The target is an arsenate reductase (glutaredoxin) from Campylobacterales. Its binding site combines a small nonpolar patch near the C-terminus with a rim of charged side chains.

Target sequence: MSTIEIWHNNRCSKSRAAFNYLKEHDYSIVVREYLKELPSREELQLVLTKLNSKPSEIIRKKEKLFRELNLKDASEEELLEAMIKHPKLIERPIVVRADRAIIARPLELIEEIL

Starting binder, a 75-residue minibinder: SSAISRLKRELIRQLIRLARQRGLSRGEIRRIAQAFEKEFDEAAEGVSSDEELGRLERRMERVIKRLVREALRRR

Co-folded model of the target and the binder:
């Protein structure tokens, strides 16, 4: 079994559900507190590669800040920069295992990486 | 309820399997899985009997096929 990293927000019910699921299955878990230790551009680009996803596919479009920054028509690069500057725009939880990642929303998607 | 929760999990797994078989990307699968969960939760309100659960299951199985079909048409 490889170590699993979870980009965790304890105030988010989906994030807590993913964490508890991993704990119940005895995985080795590294908690990435991305709102406290902000990801670099390089870290975010790597996780996007592991997700096989574009910035537009993981940015939280219903977040108030998304509207405040007028991101509706933003380019993928502009969305990436917005997430670097404002990590709360990053959809959570991201679950990373080796060279793959998923967003466990709904929780059942976590099974794709385990 | 435990029965409703088990049904939801099994149907989400069915959706993911079908969507993957049809070649949808991980992003597309996540989008329709989220839409399915919302529709399921709305349809499951007030469901309590085994008969109602059976009707919910059949209804939501049709929703799976619709969501996958609609995602394929968006390509």

Target residues I103, P106 and L109 form the patch, with E108, E111 and E112 along a neighbouring helix and K14, E57 and R105 elsewhere on the rim. The binder meets this surface with its first two helices. All structures and effects described here come from computational prediction, and none has been confirmed by experiment. Each variant is made from, and compared with, the best design so far, called the template.

The first variant combines I29L and A33L in binder helix 2, where I29 grazes target L109 and A33 rests against target P106. It comes out far behind in the prediction, with no reliable placement on the target. Leucine may be too bulky for the space beside P106, although the two substitutions cannot be separated.

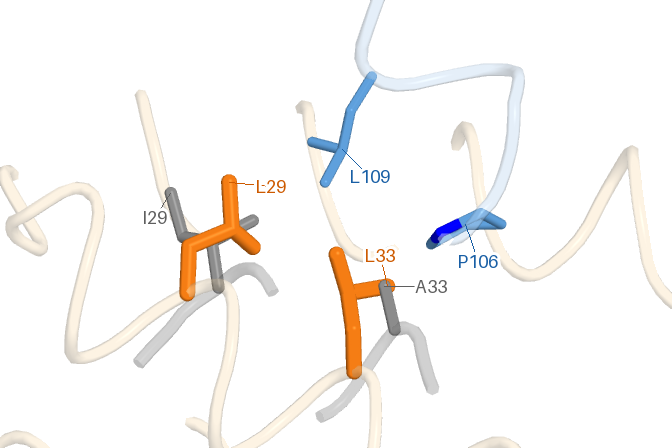
Binder I29L and A33L near target P106 and L109, with old side chains in gray, new ones in orange and target residues in blue. In every panel, a dashed line is a polar contact in that particular model; the description keeps to bonds found in a majority of the models.

R30K and E37D both preserve charge in helix 2. Binder R30 hydrogen-bonds to the backbone of target E57 and lies against I103 and L109, while binder E37 forms a salt bridge with target K14. Predicted affinity falls sharply, and no dependable bound arrangement emerges. The shorter aspartate may fail to reach K14, or lysine may fit poorly where arginine lay.

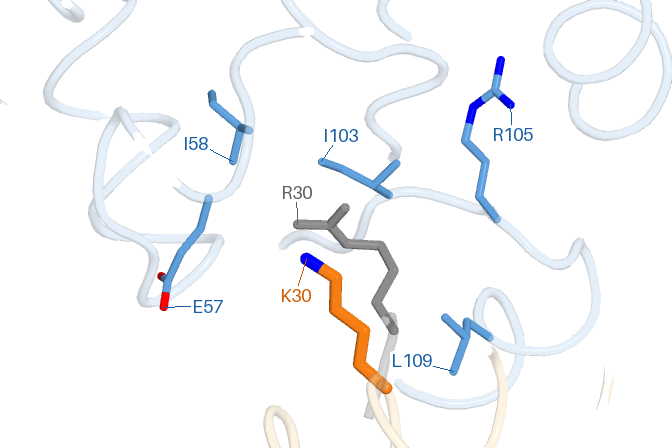
Binder R30K with target E57, I58, I103, R105 and L109.

R20F replaces a helix 1 arginine that pairs with target E112, and R30Q replaces the arginine that touches target E57, I103 and L109. The pair is predicted to be tolerated, with essentially no change, and the template stays. Binder F20 lies against target L109 and E112, and Q30 against target R105. These contacts may offset the lost ones; evidently neither arginine is indispensable in this setting.

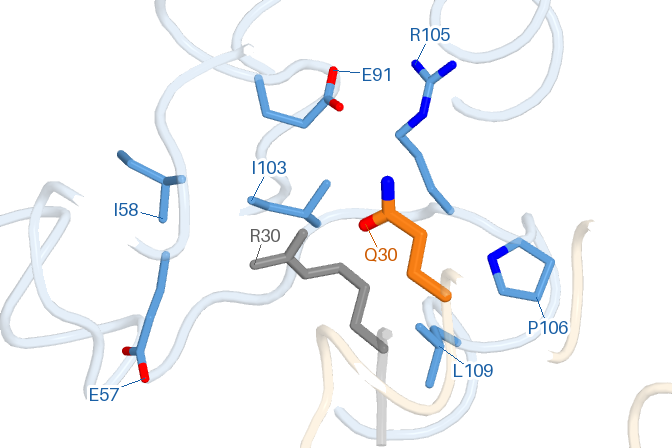
Binder R30Q among target residues including E57, I103, R105 and L109.

I16F changes a helix 1 residue nestled against target E108 and L109. On its own it is predicted to be severely damaging. The binder can no longer be placed with confidence, which suggests that a rigid aromatic ring does not fit where these binder and target helices meet.

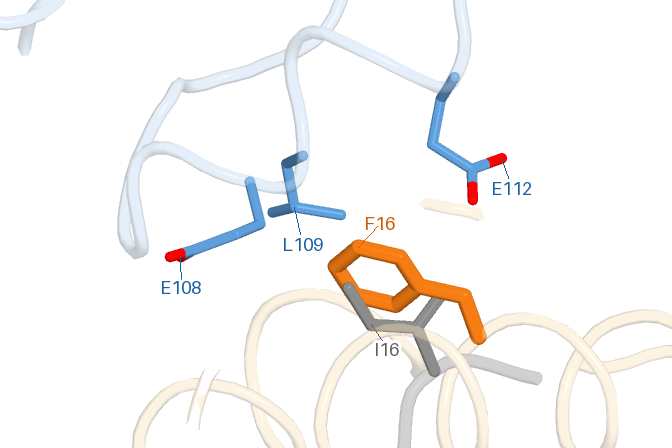
Binder I16F beside target E108, L109 and E112.

I12W and I16N alter successive turns of helix 1, where I12 contacts target P106 and E108, and I16 contacts target E108 and L109. The variant comes out far behind, without a trustworthy predicted complex. Tryptophan could crowd the proline, and asparagine puts a polar amide against a leucine that offers it no side-chain hydrogen bond. Either could be responsible.

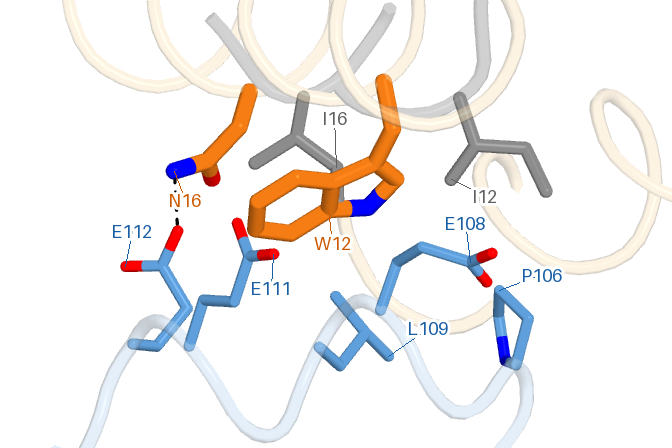
Binder I12W and I16N with target P106, E108, L109, E111 and E112.

R26L comes with A33M in helix 2. Binder R26 hydrogen-bonds to the backbone of target K50 and A101, close to the similarly charged R100, while binder A33 sits on target P106. Predicted affinity drops steeply, and the binder's position is left uncertain. Lost hydrogen bonds could matter, but the enlargement of residue 33, shared with the first variant, hints at crowding.

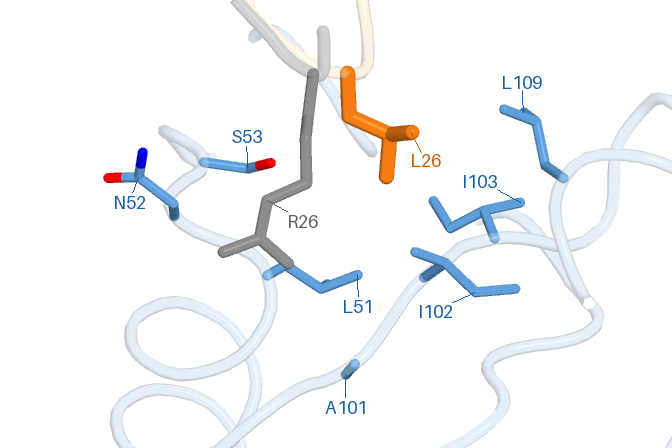
Binder R26L near target residues including L51, A101, I102 and I103.

G27Y and E39D affect helix 2 positions that make no consistent contact with the target. This variant comes out far ahead in the prediction and becomes the template. Binder Y27 now leans on target E57, D39 stays out of contact, and binder R30 exchanges its contact with target L109 for R105. The tyrosine is the likelier contributor, since its broad ring supplies surface that glycine lacks, but it is not tested alone.

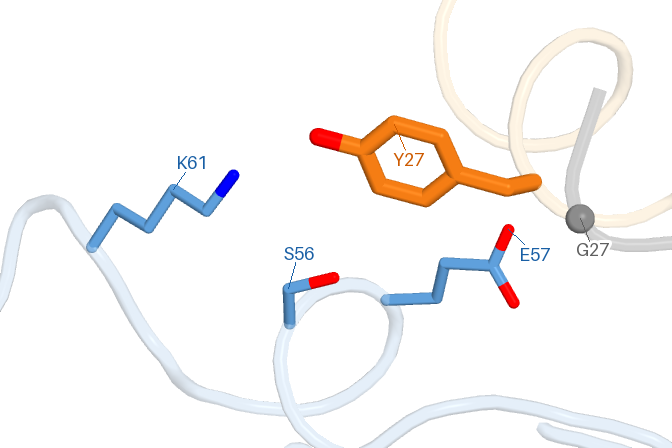
Binder G27Y with target S56, E57 and K61.

R26Y and Y27R swap neighbouring side chains. In the template, R26 hydrogen-bonds to the backbone of target L51 and A101 and pairs with target E112, while Y27 covers target E57. The swap is predicted to be strongly damaging. Binder Y26 touches target I102 and bonds to the I103 backbone, and binder R27 forms a salt bridge with target E57. These plausible new contacts apparently do not make up for the original arrangement.

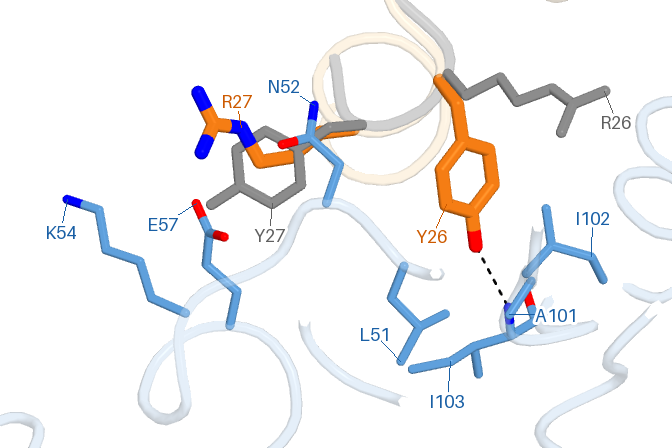
Binder R26Y and Y27R near target L51, E57, A101, I102 and I103, with the old binder laid onto the new pose.

I16M and R26L change the isoleucine against target E108 and L109 and the arginine that reaches target L51, A101 and E112. Predicted affinity holds about level, and the template is kept. Binder M16 retains the same partners, L26 only brushes the target, and R30 regains target L109. Flexible methionine probably adapts where phenylalanine cannot. The tolerance of R26L here also casts suspicion on A33M in the earlier pair, though the template differs.

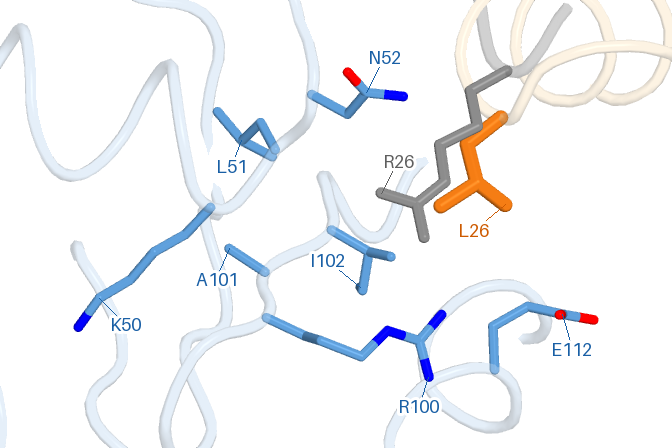
Binder R26L among target residues including L51, R100, A101, I102 and E112.

Q34E alters a helix 2 glutamine in light contact with target R105, and E45V a loop residue with no lasting target contact. Together they are predicted to be advantageous, and both are carried forward. Binder E34 forms a salt bridge with target K62, while V45 remains unengaged. A negative charge plausibly suits this lysine- and arginine-bearing part of the rim, although the loop change may contribute.

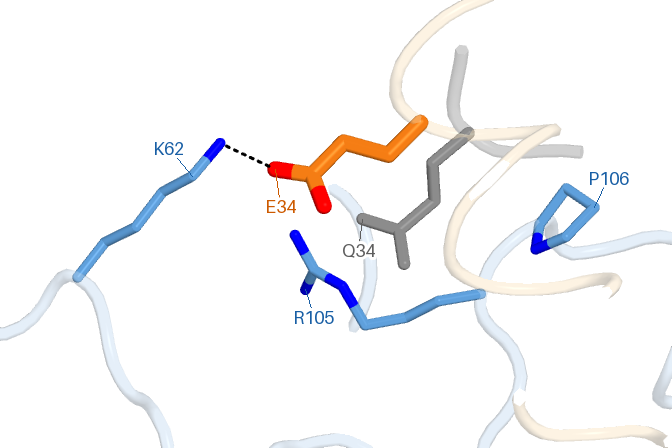
Binder Q34E with target K62, R105 and P106.

Y27R, this time alone, replaces the ring resting on target E57. Predicted affinity falls. The arginine still touches E57 but also lies against target K61, bringing positive charges together. Repulsion, loss of the flat aromatic surface, or both may explain the result: a nearby glutamate does not guarantee that arginine will help.

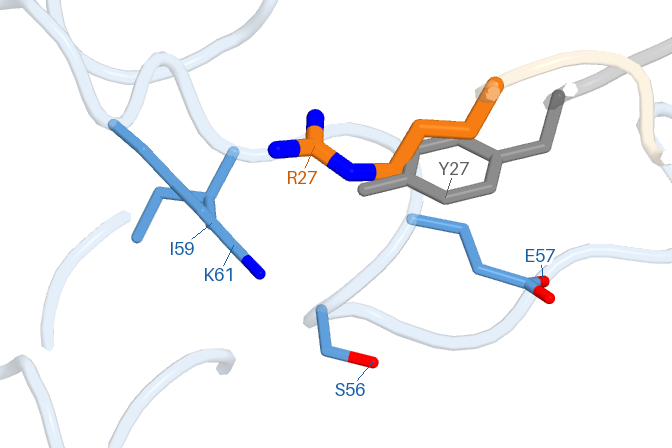
Binder Y27R beside target S56, E57, I59 and K61.

Y27N and A33P change the binder residues that meet target E57 and P106, respectively. The prediction puts this variant far behind. Binder N27 hydrogen-bonds to target S53 and E57 and P33 still contacts target P106, but binder R26 loses its bond to the target A101 backbone. Proline lacks the amide hydrogen needed within a helix and may distort helix 2, adding to any cost of losing the ring.

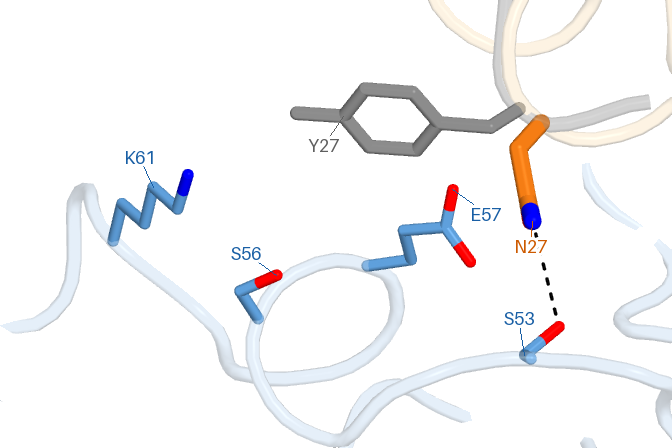
Binder Y27N with target S53, S56, E57 and K61.

L15A trims a helix 1 leucine that has no regular partner on the target. Predicted affinity rises, making this the new template. A15 makes no steady contact either, yet others shift: binder R13 settles against target E111, R30 moves from target R105 to L109, and E34 leaves target K62 for R105. Binder R26 loses contact with target I102. A smaller side chain may let the helices settle differently, but the contacts offer no direct explanation.

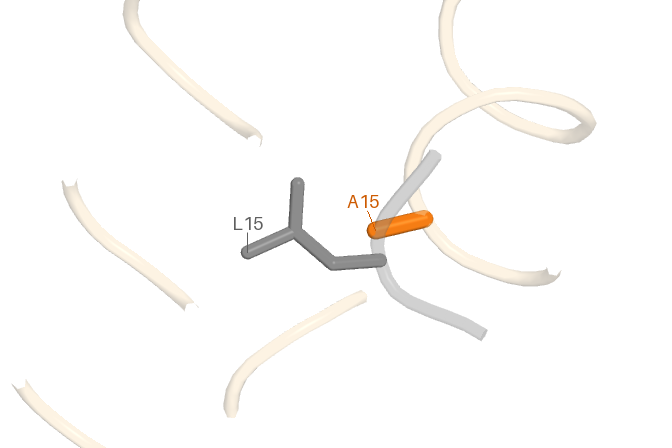
Binder L15A, with no target residue close enough to be drawn.

Y27I and E34L put aliphatic side chains on helix 2. Binder Y27 rests on target E57, and E34 now forms a salt bridge with target R105, despite the nearby negative charge of target E91. The combination is predicted to be heavily damaging. Binder I27 still touches E57, and L34 lies against target R105 and P106. Contact survives, so the loss probably reflects the missing charge pair, the missing ring, or both.

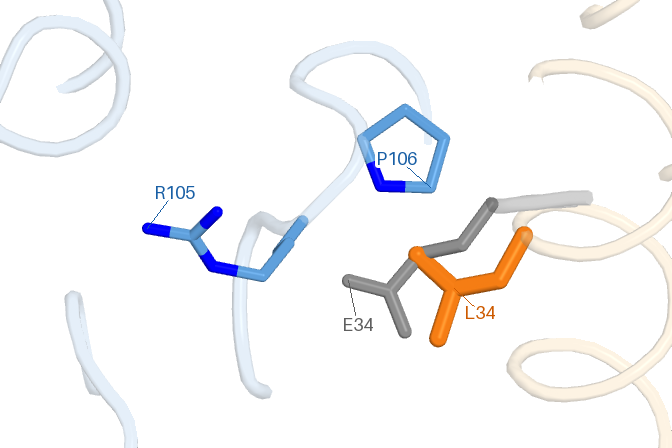
Binder E34L with target R105 and P106.

R20D reverses the charge of a helix 1 residue that now only skims target E112, while Y27N replaces the tyrosine on target E57. This variant comes out behind in the prediction. Binder D20 has no stable contact, and N27 again hydrogen-bonds to target S53 and E57. Aspartate is probably unwelcome beside the acidic target helix, and the small amide may be a poor exchange for a ring.

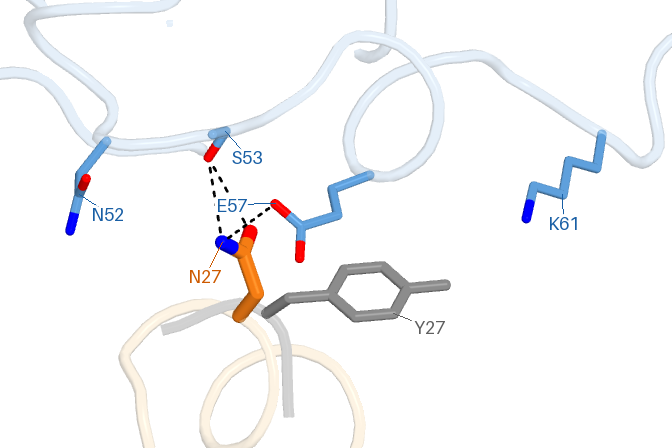
Binder Y27N near target N52, S53, E57 and K61.

R30M and E34D modify the arginine spanning target E57, I103 and L109 and the glutamate paired with target R105. A large fall in predicted affinity follows. Binder M30 turns to target E91 and R105, and D34 hardly reaches R105. Binder R26 trades its bond to target A101 for one to S53, and R13 sits less closely on target E111. Aspartate seems too short to keep the salt bridge, and methionine cannot make arginine's hydrogen bond, but their shares are unresolved.

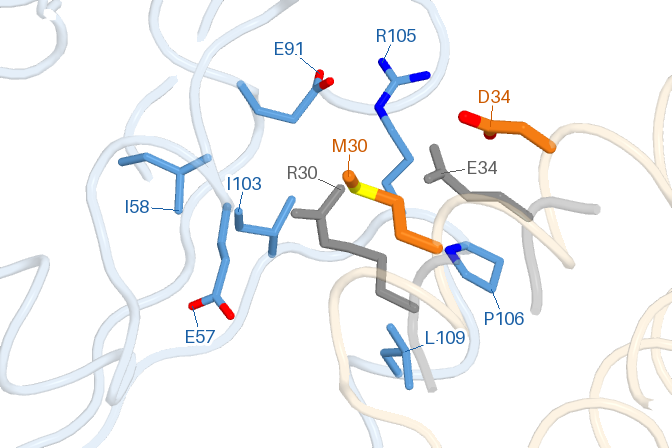
Binder R30M and E34D among target residues including E57, E91, I103, R105 and L109.

R9S shortens a helix 1 arginine in glancing contact with target E108, and I32V shortens a helix 2 residue with no persistent target contact. The variant comes out ahead in the prediction, and both substitutions are kept. Binder S9 sits against E108 and hydrogen-bonds to it, while V32 stays unengaged. A short, well-placed hydroxyl may serve better than a long, mobile charged chain, though an indirect effect of I32V remains possible.

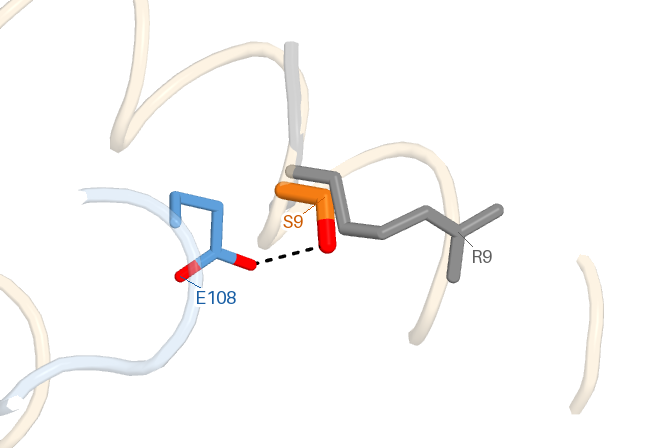
Binder R9S with target E108.

This variant is the best design overall and is predicted to be far ahead of the start. It carries R9S, L15A, G27Y, I32V, Q34E, E39D and E45V, and its interface is modelled with confidence.

Final sequence: SSAISRLKSELIRQAIRLARQRGLSRYEIRRVAEAFEKDFDEAAVGVSSDEELGRLERRMERVIKRLVREALRRR

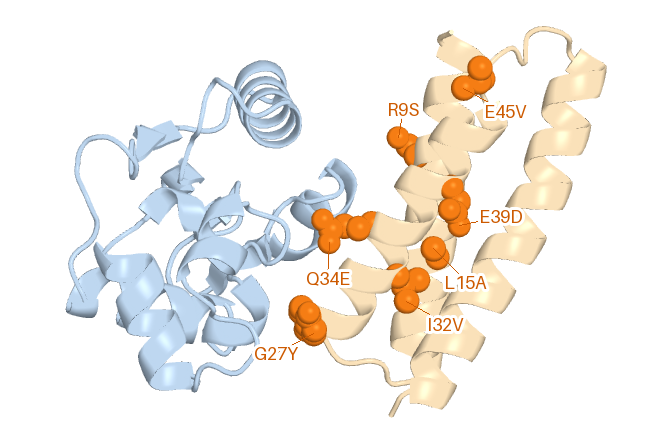
The whole final complex, with the target in pale blue, the binder in pale orange and side chains that differ from the start as orange spheres.

Against this target, the predictions favor a compact nonpolar centre: binder I12 and A33 against target P106, and isoleucine, or perhaps methionine, at binder position 16 against target L109. Around it they favor tyrosine at 27 over target E57, glutamate at 34 within reach of target R105, and a small hydrogen-bond donor at 9 beside target E108, though each arrives with a second substitution. Alanine at 15 helps without steadily touching the target.

The modelled rim is held by salt bridges from binder R13, R20 and E37 to target E111, E112 and K14, respectively, and by hydrogen bonds from binder R26 and R30 to the target backbone. The arginines at 20, 26 and 30 can be replaced in some combinations, but without predicted gain.

The clearest things to avoid are phenylalanine at 16 and arginine in place of Y27, each tested alone. Paired substitutions also argue against bulk at 12, bulk or proline at 33, a polar residue at 16, an acid at 20, smaller side chains at 27, leucine at 34, and shorter acids at 34 or 37. Overall, the predictions favor side chains whose size and reach match the site, as well as their charge.